# Designing a minibinder against TusB

The starting design is an 88-residue helical minibinder set against the sulfurtransferase complex subunit TusB from a Candidatus Bathyarchaeota archaeon.

Target sequence: MLLVVLGSGEEGERDALLEMIGRGTLLLLVHGACKFAADEGFREEARRRGVKLFALREDLEEGGLLDQKIDCVEVVDYDGWVRLLEGCESVFSWL

Starting design: MKITEEEAKEIVRIFAEALLNWTPESRERFERELERFKRENGLKSNDEVADALEEVYRNSPEFRKYKSHGFSARESVGILASYLRRNR

Predicted complex (target, then binder):
Amino acid sequence: MLLVVLGSGEEGERDALLEMIGRGTLLLLVHGACKFAADEGFREEARRRGVKLFALREDLEEGGLLDQKIDCVEVVDYDGWVRLLEGCESVFSWL
Amino acid sequence: MKITEEEAKEIVRIFAEALLNWTPESRERFERELERFKRENGLKSNDEVADALEEVYRNSPEFRKYKSHGFSARESVGILASYLRRNR
Repeated sequence: MLLVVLGSGEEGERDALLEMIGRGTLLLLVHGACKFAADEGFREEARRRGVKLFALREDLEEGGLLDQKIDCVEVVDYDGWVRLLEGCESVFSWL
Repeated sequence: MKITEEEAKEIVRIFAEALLNWTPESRERFERELERFKRENGLKSNDEVADALEEVYRNSPEFRKYKSHGFSARESVGILASYLRRNR
């Protein structure tokens, strides 16, 4: 499995990245990208491509997004981030 | 404090660099740097490193502002302390 960490809040960069990944990819949303966890269109496209979504709790809290109902996105803390690192063959970060 | 702000920045910088492109090779390289860091600073375990980092984070406003390779001090310490306690 591949872990990709997206931190950029730019939709163009998000979309470019999503075109390059699919099944076997875990995508962790951090920093400004955590807002995409609340984007229904983005979540649907990730689901269609077989990408599993995660978002960092700390950044969702900073963005005021933790209260939102976010289907199909697993919320993780820093321990969860380490579990993702340990579960993947490699990690690529786009911050 | 068991380590200085500068020592905390050093190990955080090395970890943050490895996190950007985490591979078996970069992990192994980080582990070698971690062992050296422990020897140089008289730390006997990964738990001691995690505790020392958290102490600097709690007690140093300047360290809390530190950022390396796109990771804040909060992120770096949070992830690294968890990593250290899981990988004795």

The binder's fifth helix lies along the target helix bearing Tyr78, Trp81 and Val82, with one end near target His31, Asp59 and Glu62 and the other near target Glu86. Binder residues 19 to 22 hydrogen-bond to the target strand at Val91 and Ser93 and rest against target Leu85.

All structures and effects on binding come from computer modelling, not measurement. Each variant mutates the best binder so far, called the incumbent, and is compared with it.

## The start of the fifth helix

What does Arg74Gln do? Binder Arg74 forms salt bridges with target Asp59 and Glu62 and a hydrogen bond to target Tyr78.

Result: Predicted binding is improved, and this variant becomes the incumbent. Gln74 gives up those bonds and simply rests on Tyr78, while binder Ser82 gains contact with target Val82. The salt bridges may have been worth little, since pairing charges means stripping water from them.

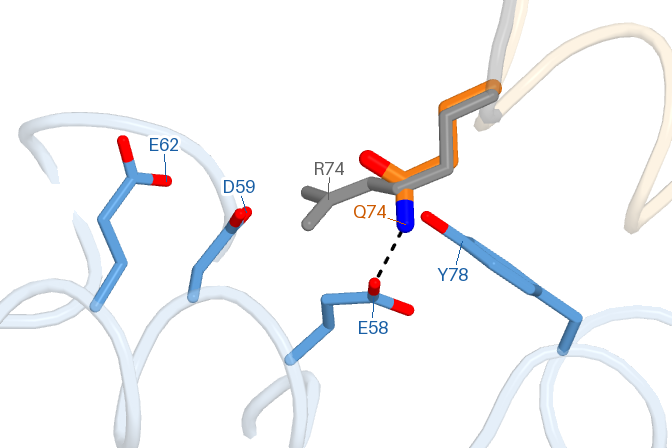
Arg74Gln near target Asp59, Glu62 and Tyr78, with the old side chain gray, the new one orange and target residues blue. These views use one predicted model apiece and draw its polar contacts as dashes; the text goes by what most predictions agree on, which may be fewer bonds.

How does Gln74Phe fare? The glutamine it replaces lies against target Tyr78.

Result: The mutation is predicted to impair binding greatly. Phe74 still meets Tyr78, but binder Ser82 loses target Val82. A rigid ring may shift how the helix sits.

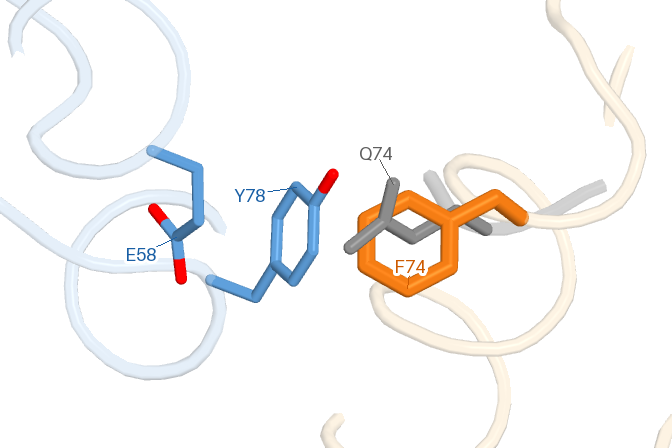
Gln74Phe beside target Glu58 and Tyr78.

What follows from Thr23Arg, Pro24Ser and Glu75Phe together? Binder Thr23 and Pro24 only graze target Glu89. Binder Glu75 hydrogen-bonds to target His31, contacts it and Tyr78, and sits near the like charge of Asp59.

Result: Predicted binding is sharply reduced. The binder cannot be placed reliably on the target, so no contacts are available to explain the loss or single out a mutation.

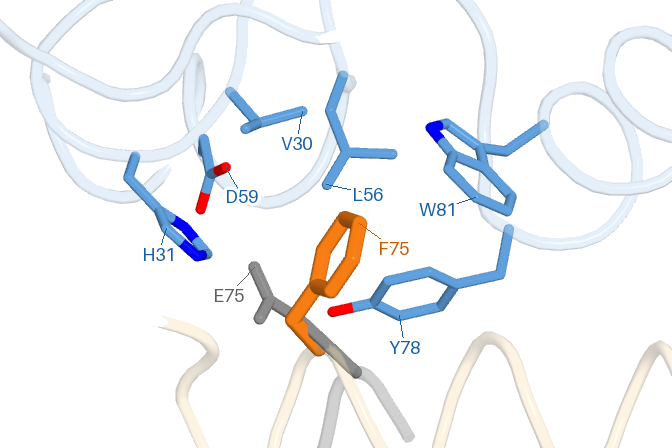
Glu75Phe among target Val30, His31, Tyr78 and Trp81.

What about Gln74Tyr, which offers a ring with a hydroxyl where glutamine touches target Tyr78?

Result: Predicted binding is again much reduced. As with phenylalanine, contact with Tyr78 remains while binder Ser82 parts from target Val82. Together the two variants suggest that aromatic bulk suits position 74 poorly.

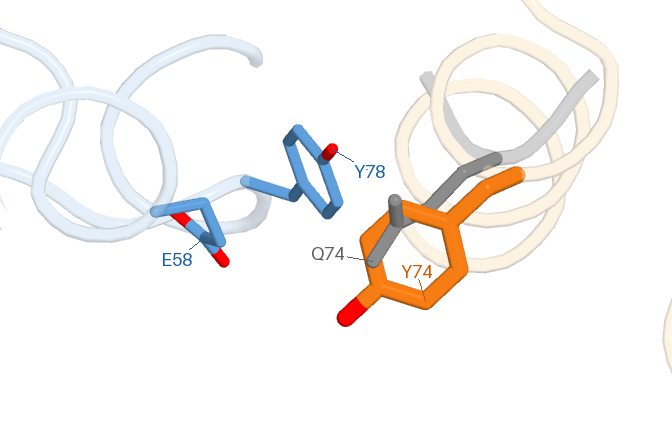
Gln74Tyr beside target Glu58 and Tyr78.

What happens with Glu75Ala, which trims away the side chain that bonds to target His31 and leans on Tyr78?

Result: Predicted binding is essentially unchanged, and the incumbent stays. Ala75 only brushes target His31, Tyr78 and Trp81. Binder Ser72 gains a backbone hydrogen bond to His31, while binder Ser82 loses its bond to target Asp79. The new bond and relief from the repulsion by target Asp59 may offset the losses.

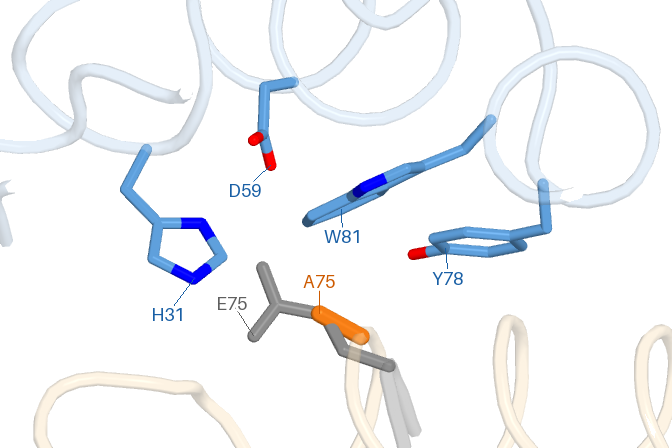
Glu75Ala near target His31, Asp59, Tyr78 and Trp81.

## The target strand and the neighbouring helix

How do Leu20Tyr, Glu75Ile and Arg86Lys act together? Binder Leu20 pairs backbones with target Ser93, and binder Glu75 bonds to target His31. Binder Arg86 touches target Val82 and Arg83 and forms a salt bridge with target Glu86.

Result: The combination is predicted to impair binding severely. Tyr20 adds contacts with Ser93, Ile75 reaches target Val30, His31, Leu56 and Trp81, and Lys86 keeps the salt bridge. However, the hydrogen bonds from binder Leu19, Glu75 and Asn87 disappear. The new contacts apparently fail to compensate, though no single mutation can be blamed.

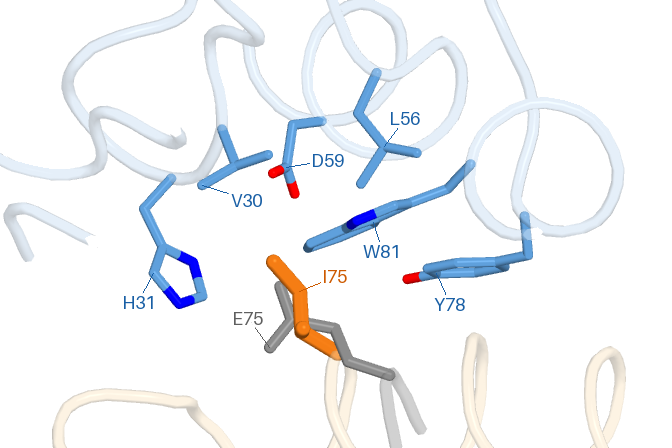
Glu75Ile among target Val30, His31, Leu56 and Trp81.

What comes of Asn21Leu, His69Tyr and Ser82Trp? Binder Asn21 skims target Val91 and Phe92, and binder His69 skims target Leu95. Binder Ser82 bonds to target Asp79 and touches Val82.

Result: Predicted binding is greatly reduced. Leu21 and Tyr69 remain peripheral, while Trp82 spreads over target Tyr78, Asp79 and Val82 without the hydrogen bond. Tryptophan may be too large here, but its effect is not isolated.

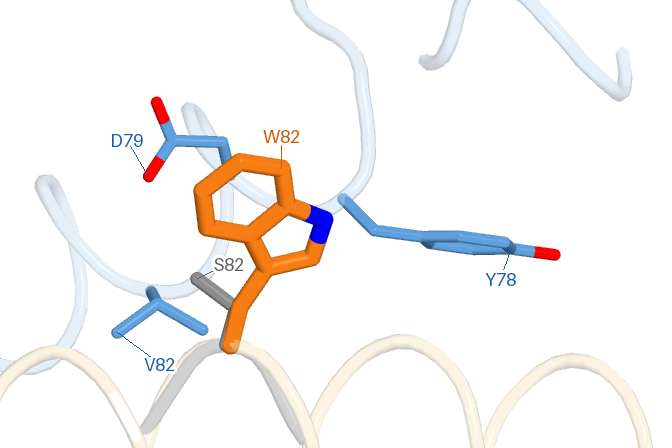
Ser82Trp beside target Tyr78, Asp79 and Val82.

What is the effect of Asn21Gly, Trp22Phe and Gln74Asp? Binder Asn21 lightly touches the target strand. Binder Trp22 covers target Leu85 and Val91 and pairs backbones with Val91, while binder Gln74 rests on target Tyr78.

Result: This variant is predicted to impair binding substantially. Phe22 keeps both hydrophobic contacts and Asp74 bonds to Tyr78, but binder residues 19, 20 and 22 all lose their backbone bonds to the strand. A flexible glycine and a smaller ring may loosen that segment, and aspartate also brings negative charge toward an acidic patch.

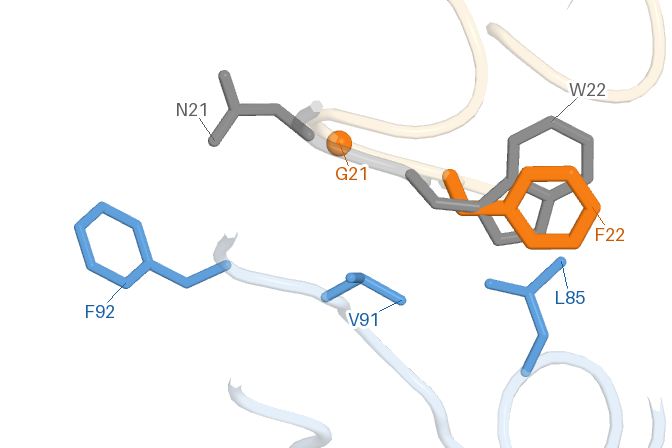
Trp22Phe and Asn21Gly near target Leu85, Val91 and Phe92.

What does Ile79Met change? Binder Ile79 sits against the rings of target Tyr78 and Trp81.

Result: Predicted binding is about the same, so isoleucine stays. Met79 keeps both contacts and reaches target Val82, which binder Arg86 lets go. This hydrophobic patch seems to accept more than one aliphatic shape.

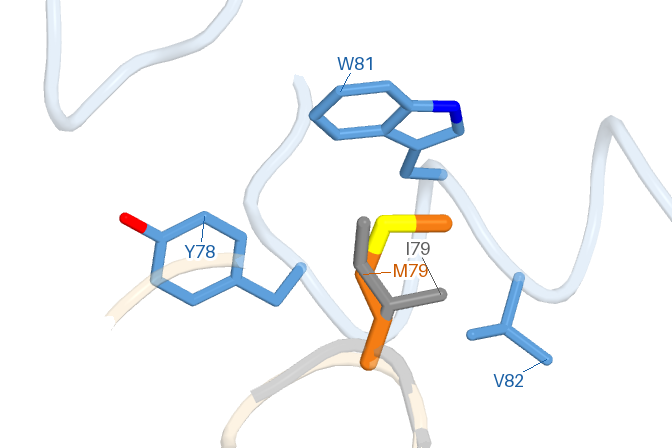
Ile79Met against target Tyr78, Trp81 and Val82.

How does the binder respond to Leu20Glu, Pro24Lys and Glu75Arg? Its Leu20 pairs with target Ser93, its Pro24 grazes target Glu89, and its Glu75 bonds to target His31 near Asp59.

Result: Predicted binding is strongly reduced. Arg75 forms salt bridges with target Asp59 and Glu62 and bonds to Tyr78 and the Glu58 backbone. Meanwhile, Glu20 loses the strand pairing, Lys24 finds no lasting partner, and binder Ser82 loses target Asp79 and Val82. These losses may outweigh the new charge pairs.

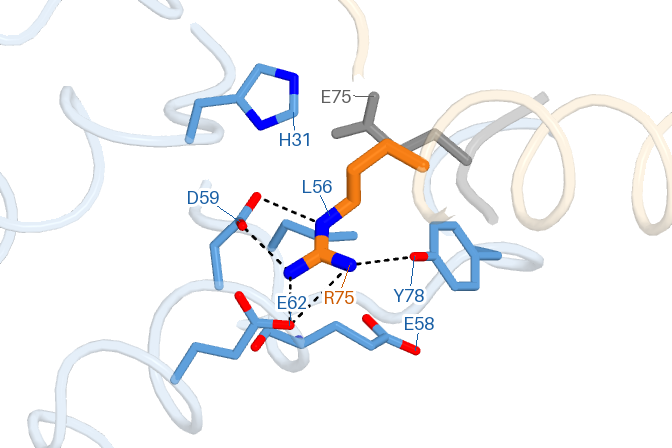
Glu75Arg near target His31, Glu58, Asp59, Glu62 and Tyr78.

## The hydrophobic surface and its borders

What do Ile79Tyr, Tyr83Met and Arg86Ile do together? Binder Ile79 contacts target Tyr78 and Trp81, binder Tyr83 contacts target Val82, and binder Arg86 pairs with target Glu86.

Result: A large reduction in binding is predicted, and the model settles on no trustworthy arrangement. Three residues along one helix face change at once, so the cause remains open.

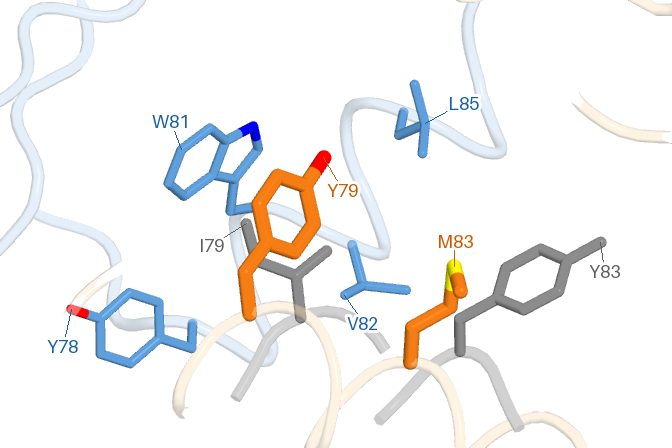
Ile79Tyr and Tyr83Met near target Tyr78, Trp81, Val82 and Leu85.

What happens with Leu19Gln? Binder Leu19 nestles against target Leu85 and makes a backbone hydrogen bond to target Ser93.

Result: This single mutation is predicted to impair binding greatly. Gln19 keeps the hydrogen bond but loses Leu85. The side chain's hydrophobic contact is therefore probably important, and a polar amide is a poor substitute.

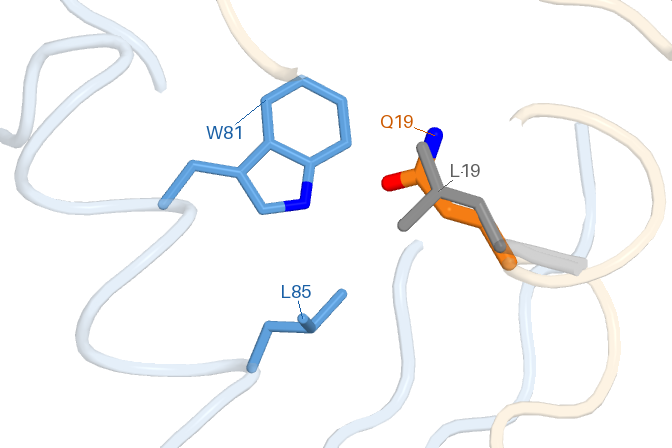
Leu19Gln beside target Trp81 and Leu85.

How does Phe71Ile compare? The binder's Phe71 ring lies against target Trp81 and Leu95.

Result: Predicted binding is effectively unchanged, and the mutation is not kept. Ile71 only brushes Leu95, and binder Leu19 loses its bond to target Ser93. Binder Leu20 now presses against Ser93 and Leu95, perhaps making up for the missing ring.

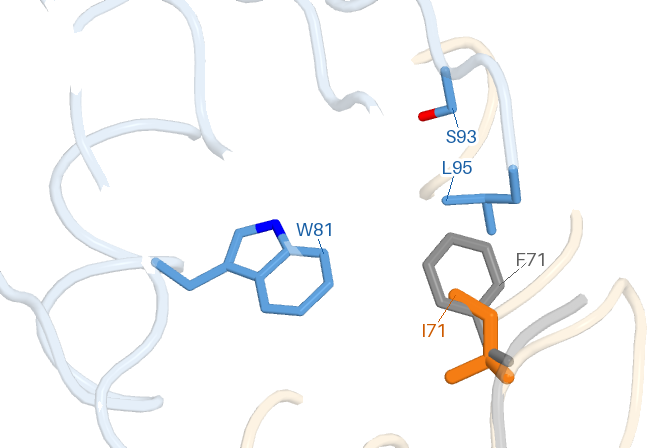
Phe71Ile near target Trp81, Ser93 and Leu95.

What does Arg86Pro bring? Binder Arg86 forms a salt bridge with target Glu86 and touches target Val82 and the like-charged Arg83.

Result: Predicted binding is reduced. Pro86 makes no persistent contact, and the hydrogen bonds from binder Asn87 to target Glu86 and binder Leu19 to target Ser93 vanish. Proline removes the charge and lacks a backbone NH, so it may also disturb the end of the helix.

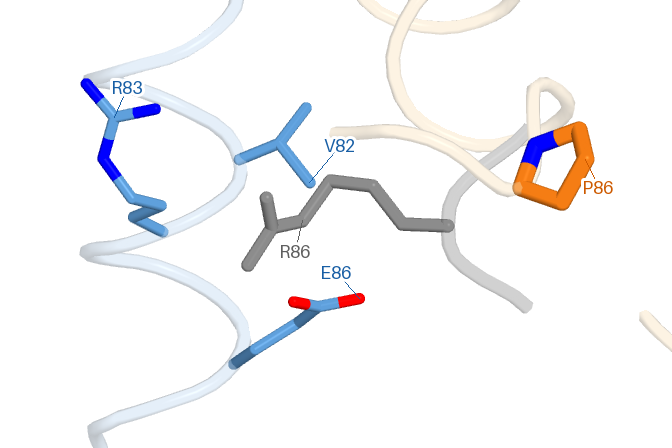
Arg86Pro near target Val82, Arg83 and Glu86.

## Along the face of the fifth helix

What results from Gln74Lys, Ile79Val and Ser82Ile? Binder Gln74 rests on target Tyr78, and binder Ile79 on target Tyr78 and Trp81. Binder Ser82 bonds to target Asp79 and touches Val82.

Result: The combination is predicted to improve binding, and all three mutations enter the incumbent. Lys74 only grazes target Glu62 and Tyr78. Val79 contacts target Tyr78, Trp81 and Val82, while Ile82 covers target Tyr78, Asp79 and Val82, and binder Arg86 leaves Val82. The two branched side chains may fit this surface more snugly, although the credit cannot be divided among the mutations.

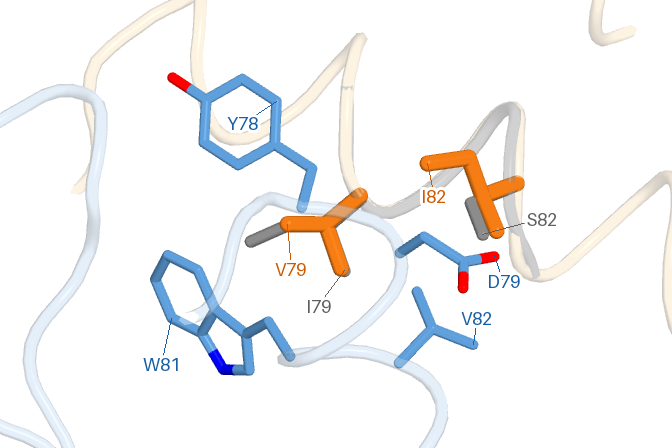
Ser82Ile and Ile79Val against target Tyr78, Asp79, Trp81 and Val82.

What does Glu75Leu do in this setting? Binder Glu75 still bonds to target His31 and touches Tyr78.

Result: Predicted binding is markedly reduced. Leu75 contacts target Val30, His31 and Trp81, giving up Tyr78 and the hydrogen bond. Binder Lys74 gains a salt bridge with target Glu62, but binder Asn87 loses its bond to target Glu86. Since alanine was tolerated earlier, awkward hydrophobic bulk seems a likelier cause than the missing glutamate alone.

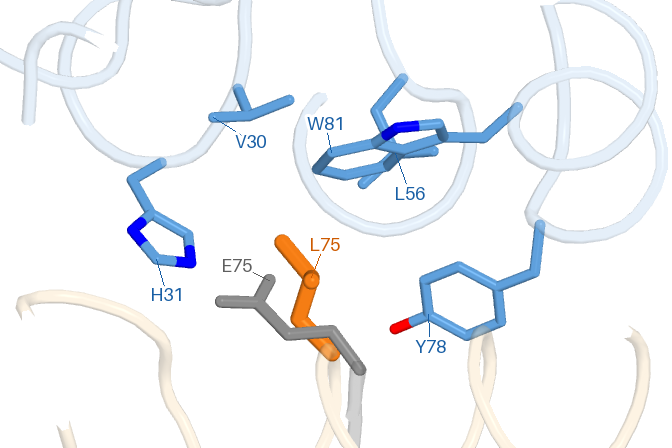
Glu75Leu among target Val30, His31, Tyr78 and Trp81.

How do Leu20Glu, Phe71Ala and Val79Ile fare? Binder Leu20 pairs with target Ser93, binder Phe71 contacts target Trp81 and Leu95, and binder Val79 spans target Tyr78, Trp81 and Val82.

Result: The set is predicted to impair binding. Glu20 keeps the backbone pairing, but Ala71 scarcely reaches Leu95 and leaves Trp81, and Ile79 misses Tyr78. Thinner hydrophobic coverage is a plausible shared cause.

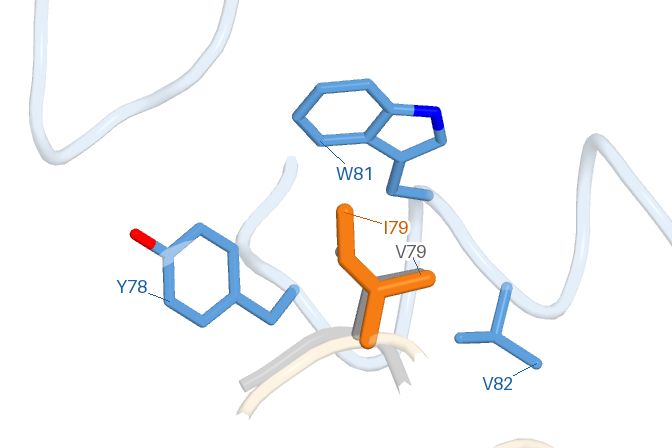
Val79Ile beside target Tyr78, Trp81 and Val82.

What follows from Val12Leu, Leu20Arg and Glu75Thr? Binder Val12 has no consistent target contact, binder Leu20 pairs with target Ser93, and binder Glu75 engages target His31 and Tyr78.

Result: Predicted binding is heavily reduced. Leu12 stays clear of the target, Arg20 keeps the pairing, and Thr75 contacts only target Trp81. Losing His31 and Tyr78 may contribute, but alanine barely reached them either, so the contacts do not fully explain the drop.

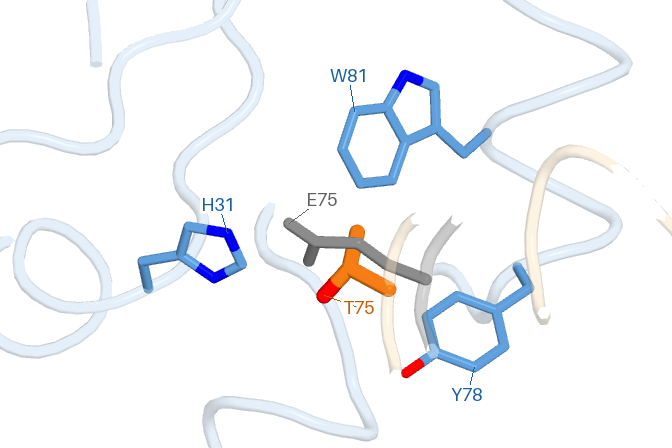
Glu75Thr near target His31, Tyr78 and Trp81.

## What the TusB surface favors

The best design differs from the start by Arg74Lys, Ile79Val and Ser82Ile. Its interface is modelled with confidence, and its predicted binding is improved over the start.

Final design: MKITEEEAKEIVRIFAEALLNWTPESRERFERELERFKRENGLKSNDEVADALEEVYRNSPEFRKYKSHGFSAKESVGVLAIYLRRNR

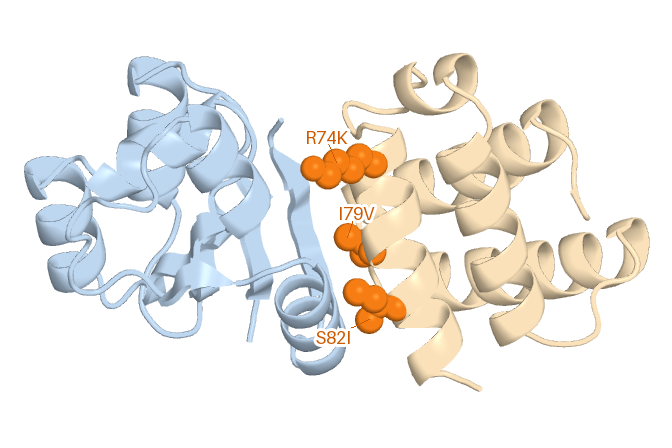
The final complex, with the target pale blue, the binder pale orange and side chains that differ from the start as orange spheres.

The predictions favor moderately sized aliphatic side chains over target Tyr78, Trp81 and Val82, supplied here by binder Val79 and Ile82. At the target strand, they favor a hydrophobic Leu19 against target Leu85, with Leu20 and Trp22 pairing backbones with target Ser93 and Val91. Binder position 71 accepts phenylalanine or isoleucine near target Leu95. At the far end, binder Arg86 and Asn87 provide polar partners for target Glu86.

Near the target's acidic patch, the predictions favor a flexible polar residue at binder position 74, with no need for a salt bridge, and glutamate or alanine at 75. They argue against aromatic rings at 74, leucine at 75, glutamine at 19 and proline at 86. Large rings at 75, 79 or 82 and replacements for Leu20 also fare poorly, but only alongside other mutations, so those cautions are less certain.